Q: What chemical problem does this site pose for a binder?

A: The target, a CBS domain-containing protein from Aureimonas, presents a strand beside a helix. A binder has to satisfy the strand's backbone hydrogen-bonding groups while fitting against a mixture of greasy and charged side chains. All structures and binding outcomes here come from computation, not measurement.

Q: The binder is a nanobody, and both chains are numbered sequentially.

Target: MFVVRMDYEDVRKFQAFRSVVDARSHARRCRDQDDLASESVRIFDVPDTVDAEIAVMAVRDGLGIPVVDTEADPAMILASMGLGTGLRI

Starting nanobody: QVQLQESGGGLVQPGGSLRLSCAASGSISNIRSTGWYRQAPGKQREQVATIYSDGGTYYADSVKGRFTISRDNAKNTVYLQMNSLKPEDTAVYYCNADQLISPDRIIESWGQGTQVTVSS

Predicted starting complex, target first:
Amino acid sequence: MFVVRMDYEDVRKFQAFRSVVDARSHARRCRDQDDLASESVRIFDVPDTVDAEIAVMAVRDGLGIPVVDTEADPAMILASMGLGTGLRI
Amino acid sequence: QVQLQESGGGLVQPGGSLRLSCAASGSISNIRSTGWYRQAPGKQREQVATIYSDGGTYYADSVKGRFTISRDNAKNTVYLQMNSLKPEDTAVYYCNADQLISPDRIIESWGQGTQVTVSS
Repeated sequence: MFVVRMDYEDVRKFQAFRSVVDARSHARRCRDQDDLASESVRIFDVPDTVDAEIAVMAVRDGLGIPVVDTEADPAMILASMGLGTGLRI
Repeated sequence: QVQLQESGGGLVQPGGSLRLSCAASGSISNIRSTGWYRQAPGKQREQVATIYSDGGTYYADSVKGRFTISRDNAKNTVYLQMNSLKPEDTAVYYCNADQLISPDRIIESWGQGTQVTVSS
């Protein structure tokens, strides 16, 4: 499963998708609609489950494999990350 | 989504005690967990204590036996009782809550943080 994480000022939102195409489409809509910076929207692969609740909980807990978003530069996003990524599991 | 307000931080001597409060308001339904994280300057934010909707608790090893998390459901408030405080406990303490909005959607909410300073 694929999980989109959206970082707002005081909240993070997580939503699971069965396909990476749907996850990328959702990520693009959220960046455009909410005027979010590219580093504020991430996609994660959770390959070992088909359960949406398990997938979102795993990514909330810091698990999952980062997916390259073709409409964002992940290297630049990672270099700018300091807020909200320092949590331990 | 839930809104979180911390209180109870301050300056305390080593060996002292503080009680932090996290009052929840707004959309408080479907809260899976509420807890406390802390971040000292130059360090990563770490989980301190969490209370789950089923009453289960988690404590970091560094605080076990000294800190107690509790919940007052009538007041929608989670407390962190901090005893035997050490200079190493100096940090900004953040309240955090997870809401399971639907099977495929979680909202993680954060308070603004409250400073705890243990001066030696």

How do they meet?

A: Mostly through the binder's CDR3 loop and the framework just after it. Binder D104, I106, E108 and W110 make backbone hydrogen bonds with target A16, F14, R12 and D10, respectively, as neighboring strands do in a sheet. On the target's helix, M57 touches binder R32 and I106, while R60 forms salt bridges with binder D98 and E108 and a hydrogen bond with binder N96.

Q: The first step is D98Y, in CDR3. What happens?

A: It is a large predicted loss. Tyrosine replaces the small acid that pairs with target R60 with a bulky, neutral ring. No reliable pose emerges, so the contacts cannot show which difference matters.

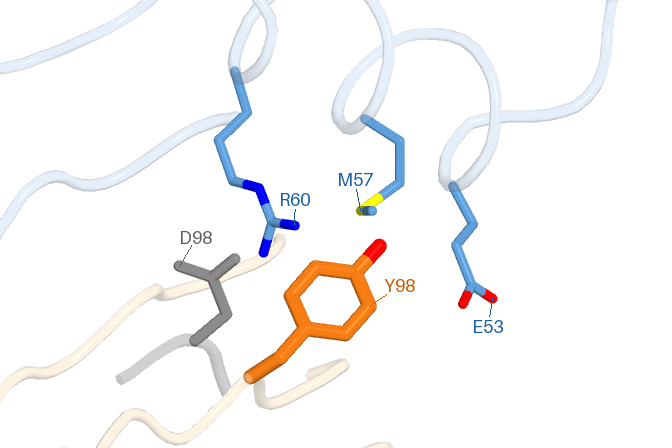
Binder D98Y near target E53, M57 and R60, with the old side chain gray, the new one orange and target residues blue. The close-ups each come from a single predicted structure, whose polar contacts are dashed; a bond that most other predictions lack is treated as absent in the text.

Q: And D104V, further along the loop?

A: It underperforms the starting design in silico. The aspartate bonds to target A16 through its backbone, which valine could also do in principle. The variant's placement is uncertain, however, and the cause stays open.

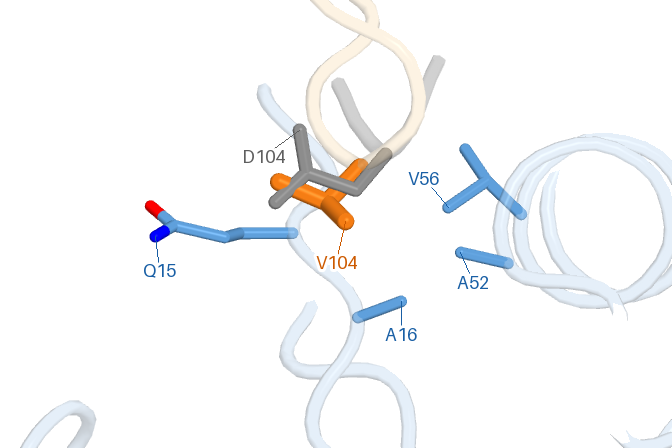
Binder D104V with target Q15, A16, A52 and V56.

Q: What about a polar residue there, D104Q?

A: Predicted affinity falls. Glutamine is longer than aspartate and uncharged, and again there is no trustworthy model to show what becomes of the bond to target A16. The starting design remains the running best.

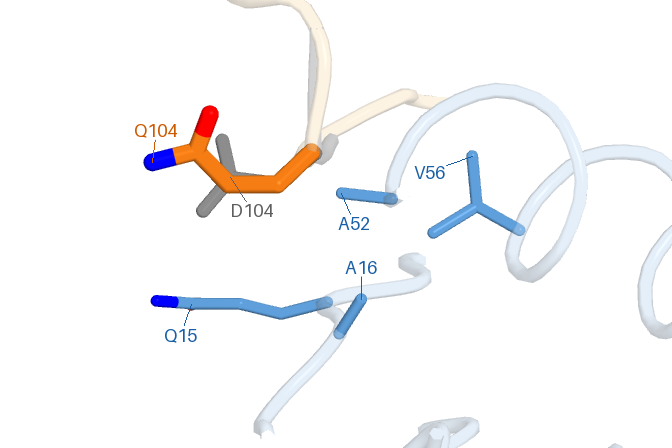
Binder D104Q with target Q15, A16, A52 and V56.

Q: How do R105I and I106L fare together?

A: The pair is a predicted gain and becomes the running best. Binder I105 keeps the arginine's contact with target Q15 and adds K13. Binder L106 retains the backbone bond to target F14 and the packing against F14, V56 and M57, and also reaches R60. Removing a positive charge near a lysine could help, as could leucine's shape, but this step cannot separate them.

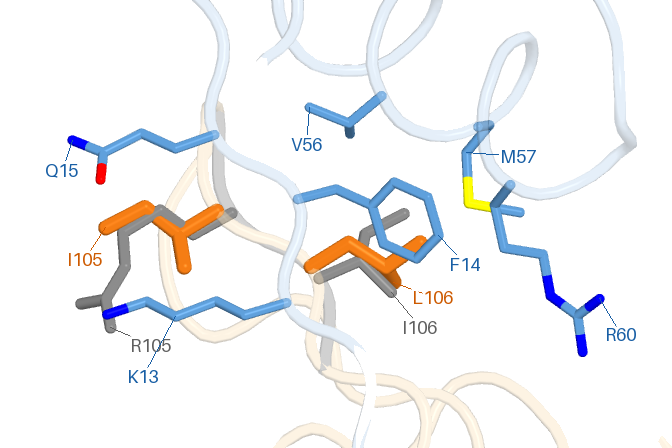
Binder R105I and I106L with target K13, F14, Q15, V56, M57 and R60.

Q: On that design, what does D104A do?

A: The prediction is essentially unchanged, so the substitution is not kept. Alanine makes the same backbone bond to target A16, suggesting that the acidic group is dispensable here.

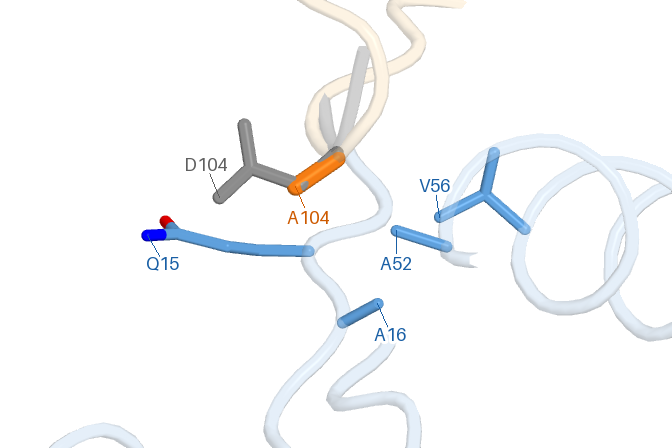
Binder D104A with target Q15, A16, A52 and V56.

Q: Next is I107V, also in CDR3.

A: It comes out level in silico. In the running best, binder I107 only grazes target V11, R12 and K13. The shorter valine rests against K13, with no evident benefit, and isoleucine stays.

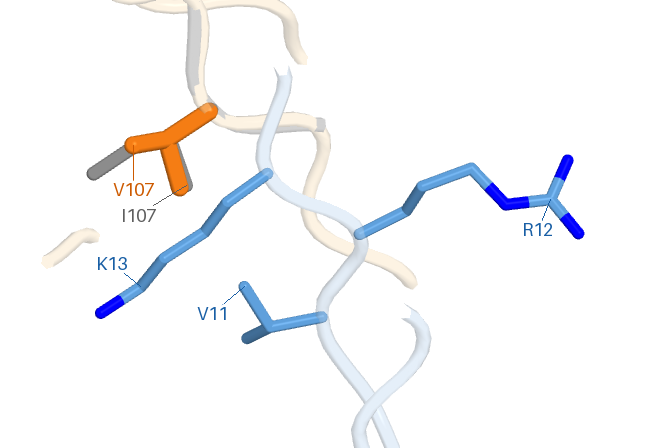
Binder I107V with target V11, R12 and K13.

Q: And I105S?

A: Predicted affinity holds about steady. Serine gives up isoleucine's packing on target K13 and Q15 and just brushes F14 and Q15, while binder E108 stops packing on target R12. Those contacts apparently contribute little in this design. Isoleucine is retained.

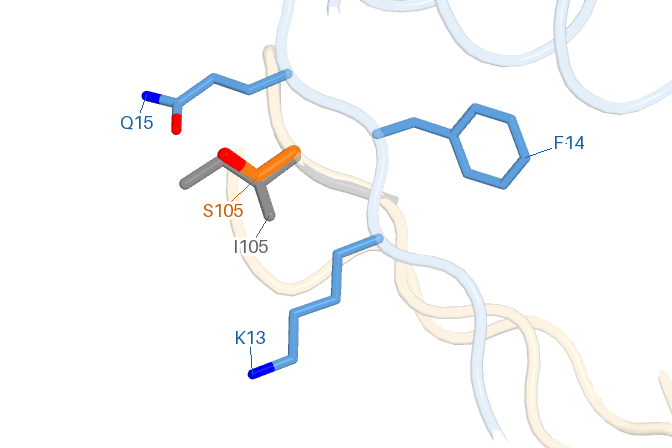
Binder I105S with target K13, F14 and Q15.

Q: What comes of R32Y, in CDR1?

A: The calculation has no clear preference, and arginine stays. Both side chains lie against target M57, so an aromatic ring seems to serve about as well as arginine's long chain.

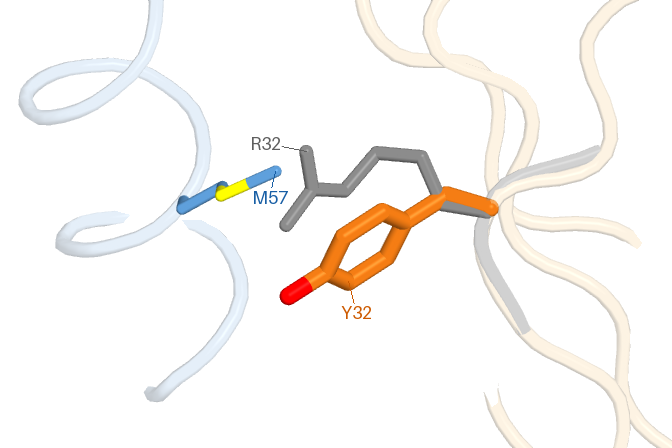
Binder R32Y beside target M57, with the old binder superimposed on the new pose.

Q: How does I105Y compare?

A: It outperforms the running best in silico and takes its place. Tyrosine packs on target K13 and Q15, just as isoleucine does, and binder E108 loses its packing on target R12. The contacts alone do not explain the gain, though a broad ring with a polar tip may cover those long, polar-ended side chains better.

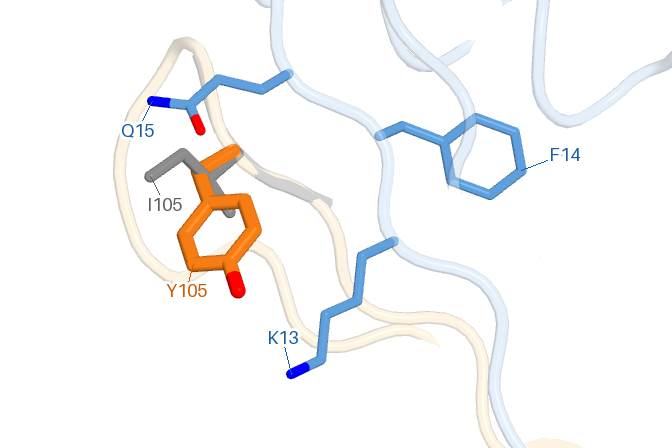
Binder I105Y with target K13, F14 and Q15.

Q: What about a ring at the next position, L106F?

A: The calculation disfavors it. Phenylalanine keeps all of leucine's target partners, but the surroundings shift. Binder R32 leaves target M57, and binder N96 and framework Y37 lose the hydrogen bonds they make to target R60 in the running best. A new bond from binder Q1 to target K13 does not compensate. The ring may be too bulky to sit between strand and helix without disturbing its neighbors.

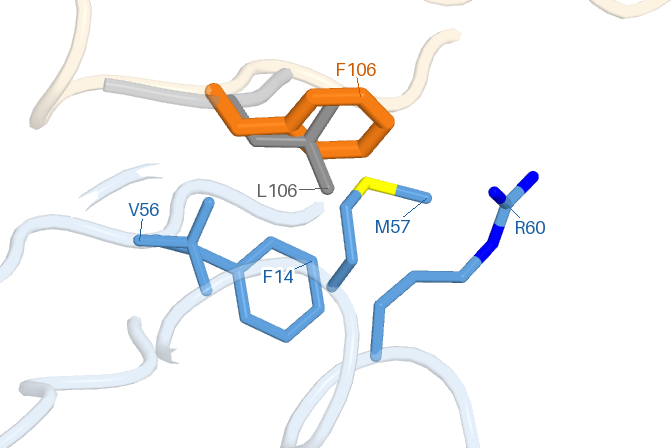
Binder L106F with target F14, V56, M57 and R60.

Q: And D104W?

A: There is no appreciable predicted change. Tryptophan preserves the backbone bond to target A16 and adds packing on target M1, A16, R18 and A52. Touching more surface does not necessarily improve a design, and aspartate stays.

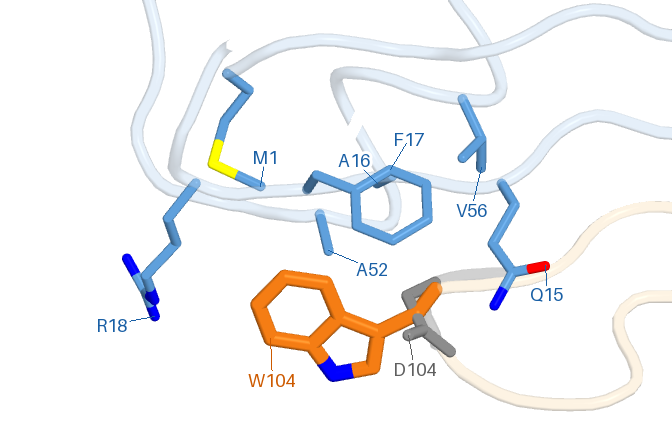
Binder D104W with target M1, Q15, A16, F17, R18, A52 and V56.

Q: What does Y105G do?

A: Predicted affinity falls sharply. The ring's packing on target K13 and Q15 gives way to glancing contact with F14, Q15 and V56, although binder D104 gains a hydrogen bond to Q15. Since serine matches isoleucine with little packing, lost contact may be only part of the cost. Glycine's flexibility could also loosen the paired strand.

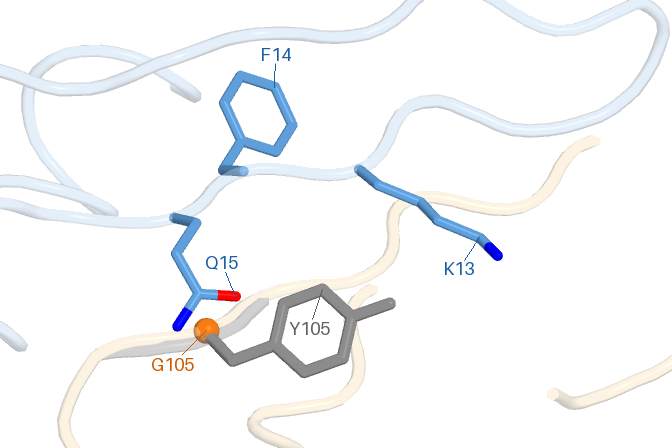
Binder Y105G with target K13, F14 and Q15.

Q: What happens with D98Y on the current running best?

A: It again underperforms by a wide margin in silico. This time there is a pose to read: tyrosine lies against target R60 without the salt bridge. Binder N96 loses its hydrogen bond to that arginine, binder E108 its packing on it, and binder R32 its contact with target M57. The ring plausibly crowds this cluster.

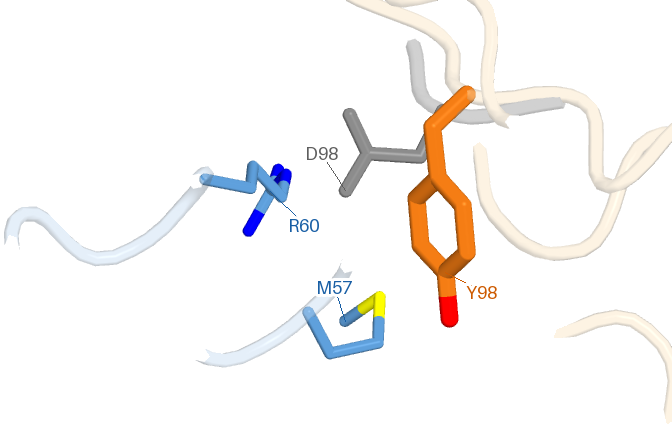
Binder D98Y with target M57 and R60.

Q: And D104N combined with L106N?

A: The result is a large predicted loss, with no dependable pose. Position 104 trades an acid for an amide, while 106 puts a polar amide where leucine meets target F14, V56 and M57. Burying that amide could be costly, but the pair alone cannot establish it.

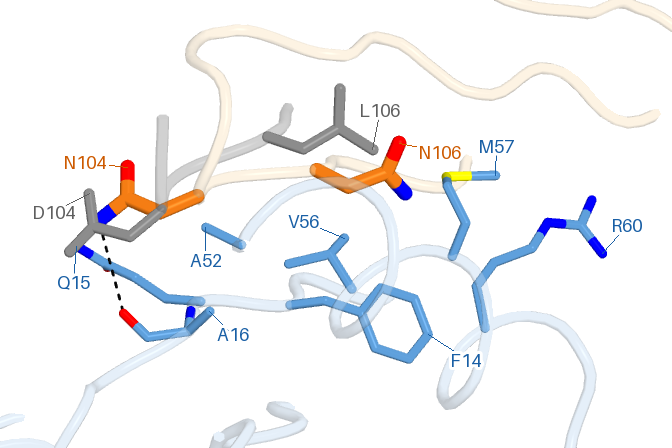
Binder D104N and L106N with target F14, Q15, A16, A52, V56, M57 and R60.

Q: How does D98Q fare?

A: Predicted affinity rises, making this the running best. Glutamine gives up the salt bridge and only skims target M57 and R60, and binder N96 loses its bond to R60 as well. The contacts offer no explanation for the gain. Perhaps one acid, binder E108, is enough for that arginine, and a second costs more to strip of water than it returns. Tyrosine's predicted losses therefore look more like a matter of bulk than of missing charge.

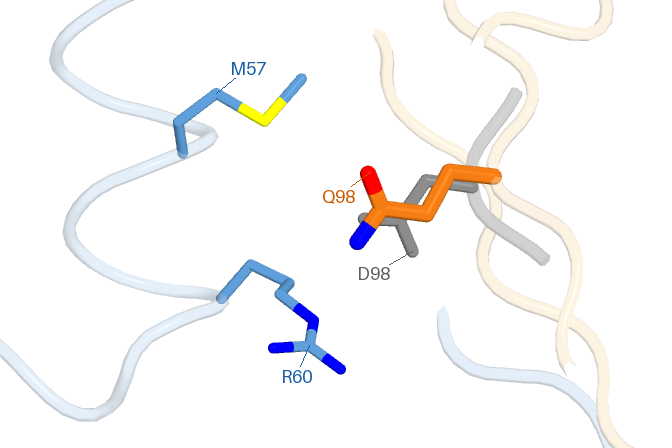
Binder D98Q with target M57 and R60.

Q: What about L106I, which restores the starting residue?

A: It is strongly disfavored by the calculation. Isoleucine keeps the backbone bond to target F14 and the packing on V56 and M57, but no longer packs on F14 or R60. Binder E108 also loses its packing on target R60. Isoleucine branches closer to the backbone than its isomer leucine, and that shape appears to fit less well. This suggests that leucine contributes to the earlier paired gain.

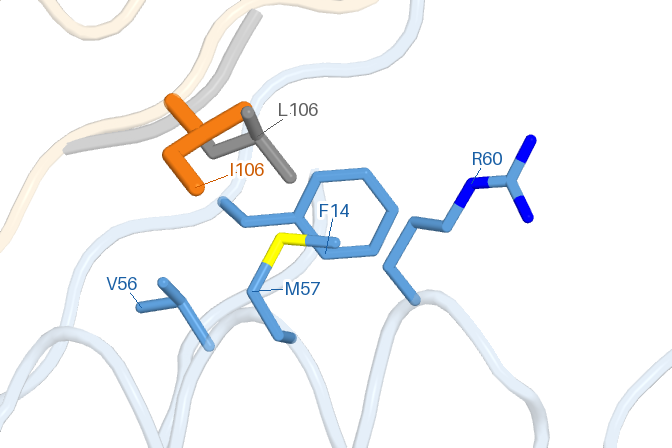
Binder L106I with target F14, V56, M57 and R60.

Q: And D104G?

A: It is neutral in silico and is not carried forward. The backbone bond to target A16 survives with no side chain at all, so glycine seems far easier to accommodate here than at binder position 105.

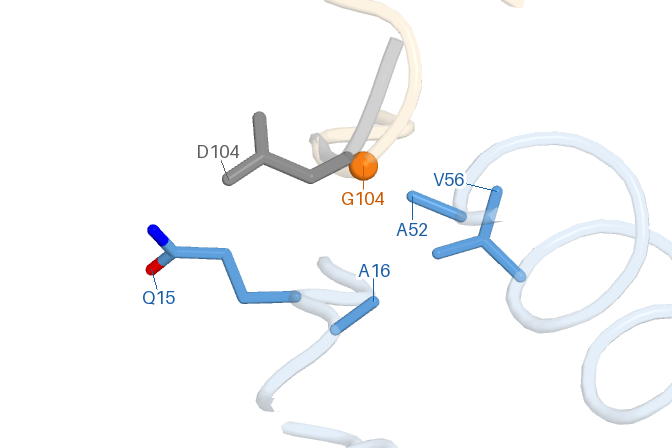
Binder D104G with target Q15, A16, A52 and V56.

Q: What do R32W and L106V do together?

A: Predicted affinity drops steeply, and the binder cannot be placed with confidence. Tryptophan adds bulk where arginine touches target M57, and valine shortens the side chain that reaches between target F14 and the helix. Valine branches like isoleucine, which makes it a suspect, but neither substitution is tested alone.

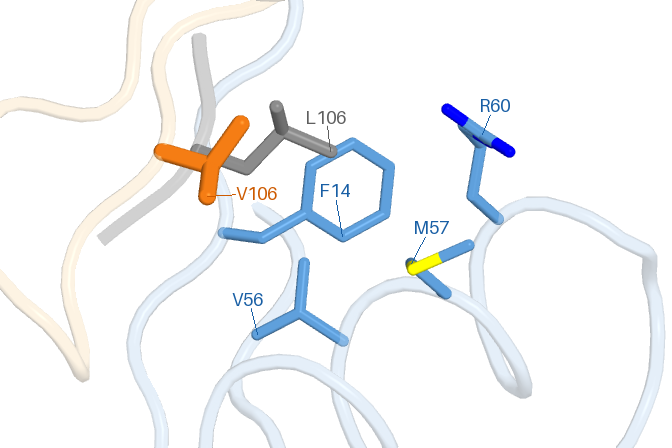
Binder L106V, from the pair with R32W, with target F14, V56, M57 and R60.

Q: And D104N by itself?

A: It roughly ties the running best in silico, so aspartate stays. Asparagine keeps the backbone bond to target A16, adds another hydrogen bond to that residue's backbone and packs against it. This tolerance points to L106N as the likelier cause of that pair's predicted loss, although binder position 98 differs between the two designs.

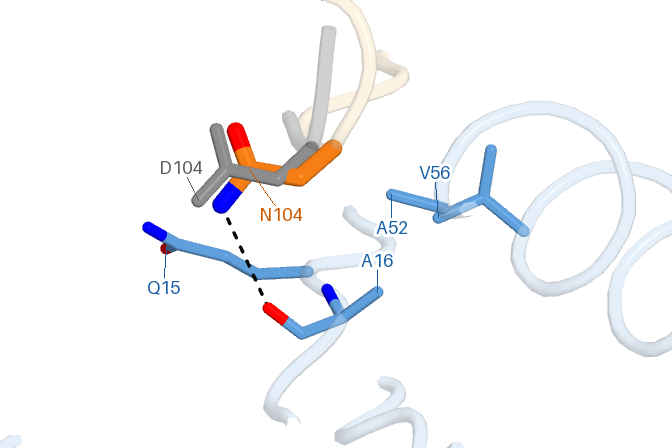
Binder D104N with target Q15, A16, A52 and V56.

Q: Which design is best overall?

A: The one carrying D98Q, R105Y and I106L relative to the start, which it far outperforms in silico. Its interface is modelled with confidence.

Final nanobody: QVQLQESGGGLVQPGGSLRLSCAASGSISNIRSTGWYRQAPGKQREQVATIYSDGGTYYADSVKGRFTISRDNAKNTVYLQMNSLKPEDTAVYYCNAQQLISPDYLIESWGQGTQVTVSS

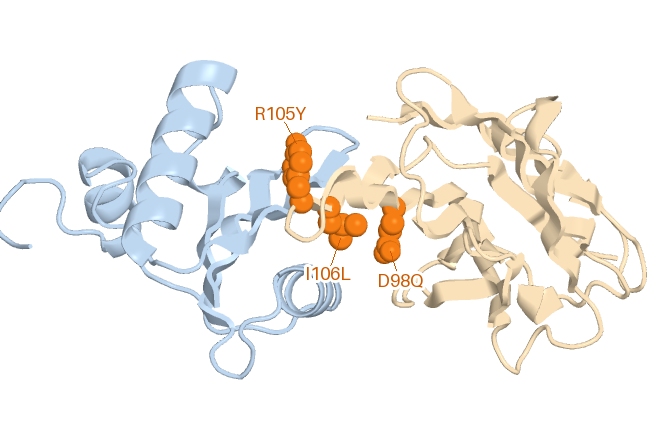
The whole final complex, with the target pale blue, the binder pale orange and the side chains that differ from the start as orange spheres.

Q: So what does this target want from a binder?

A: The predictions favor a paired strand, with the backbones of binder 104, 106, 108 and 110 bonded to target A16, F14, R12 and D10. Along it, they favor leucine at 106, against target F14, V56, M57 and R60, and tyrosine at 105, across target K13 and Q15. Target R60 keeps a salt bridge to binder E108 and a hydrogen bond to binder Y37, neither of them varied here, while binder 98 does best as a neutral, flexible glutamine.

There is latitude elsewhere. Binder 32 accepts arginine or tyrosine, and 107 isoleucine or valine. Binder 104 accepts residues from glycine to tryptophan in later designs, although valine and glutamine are predicted losses on the starting one.

The calculations argue against tyrosine at binder 98, glycine at 105, and isoleucine or phenylalanine at 106. Asparagine and valine at 106 are also doubtful, on the weaker evidence of paired substitutions.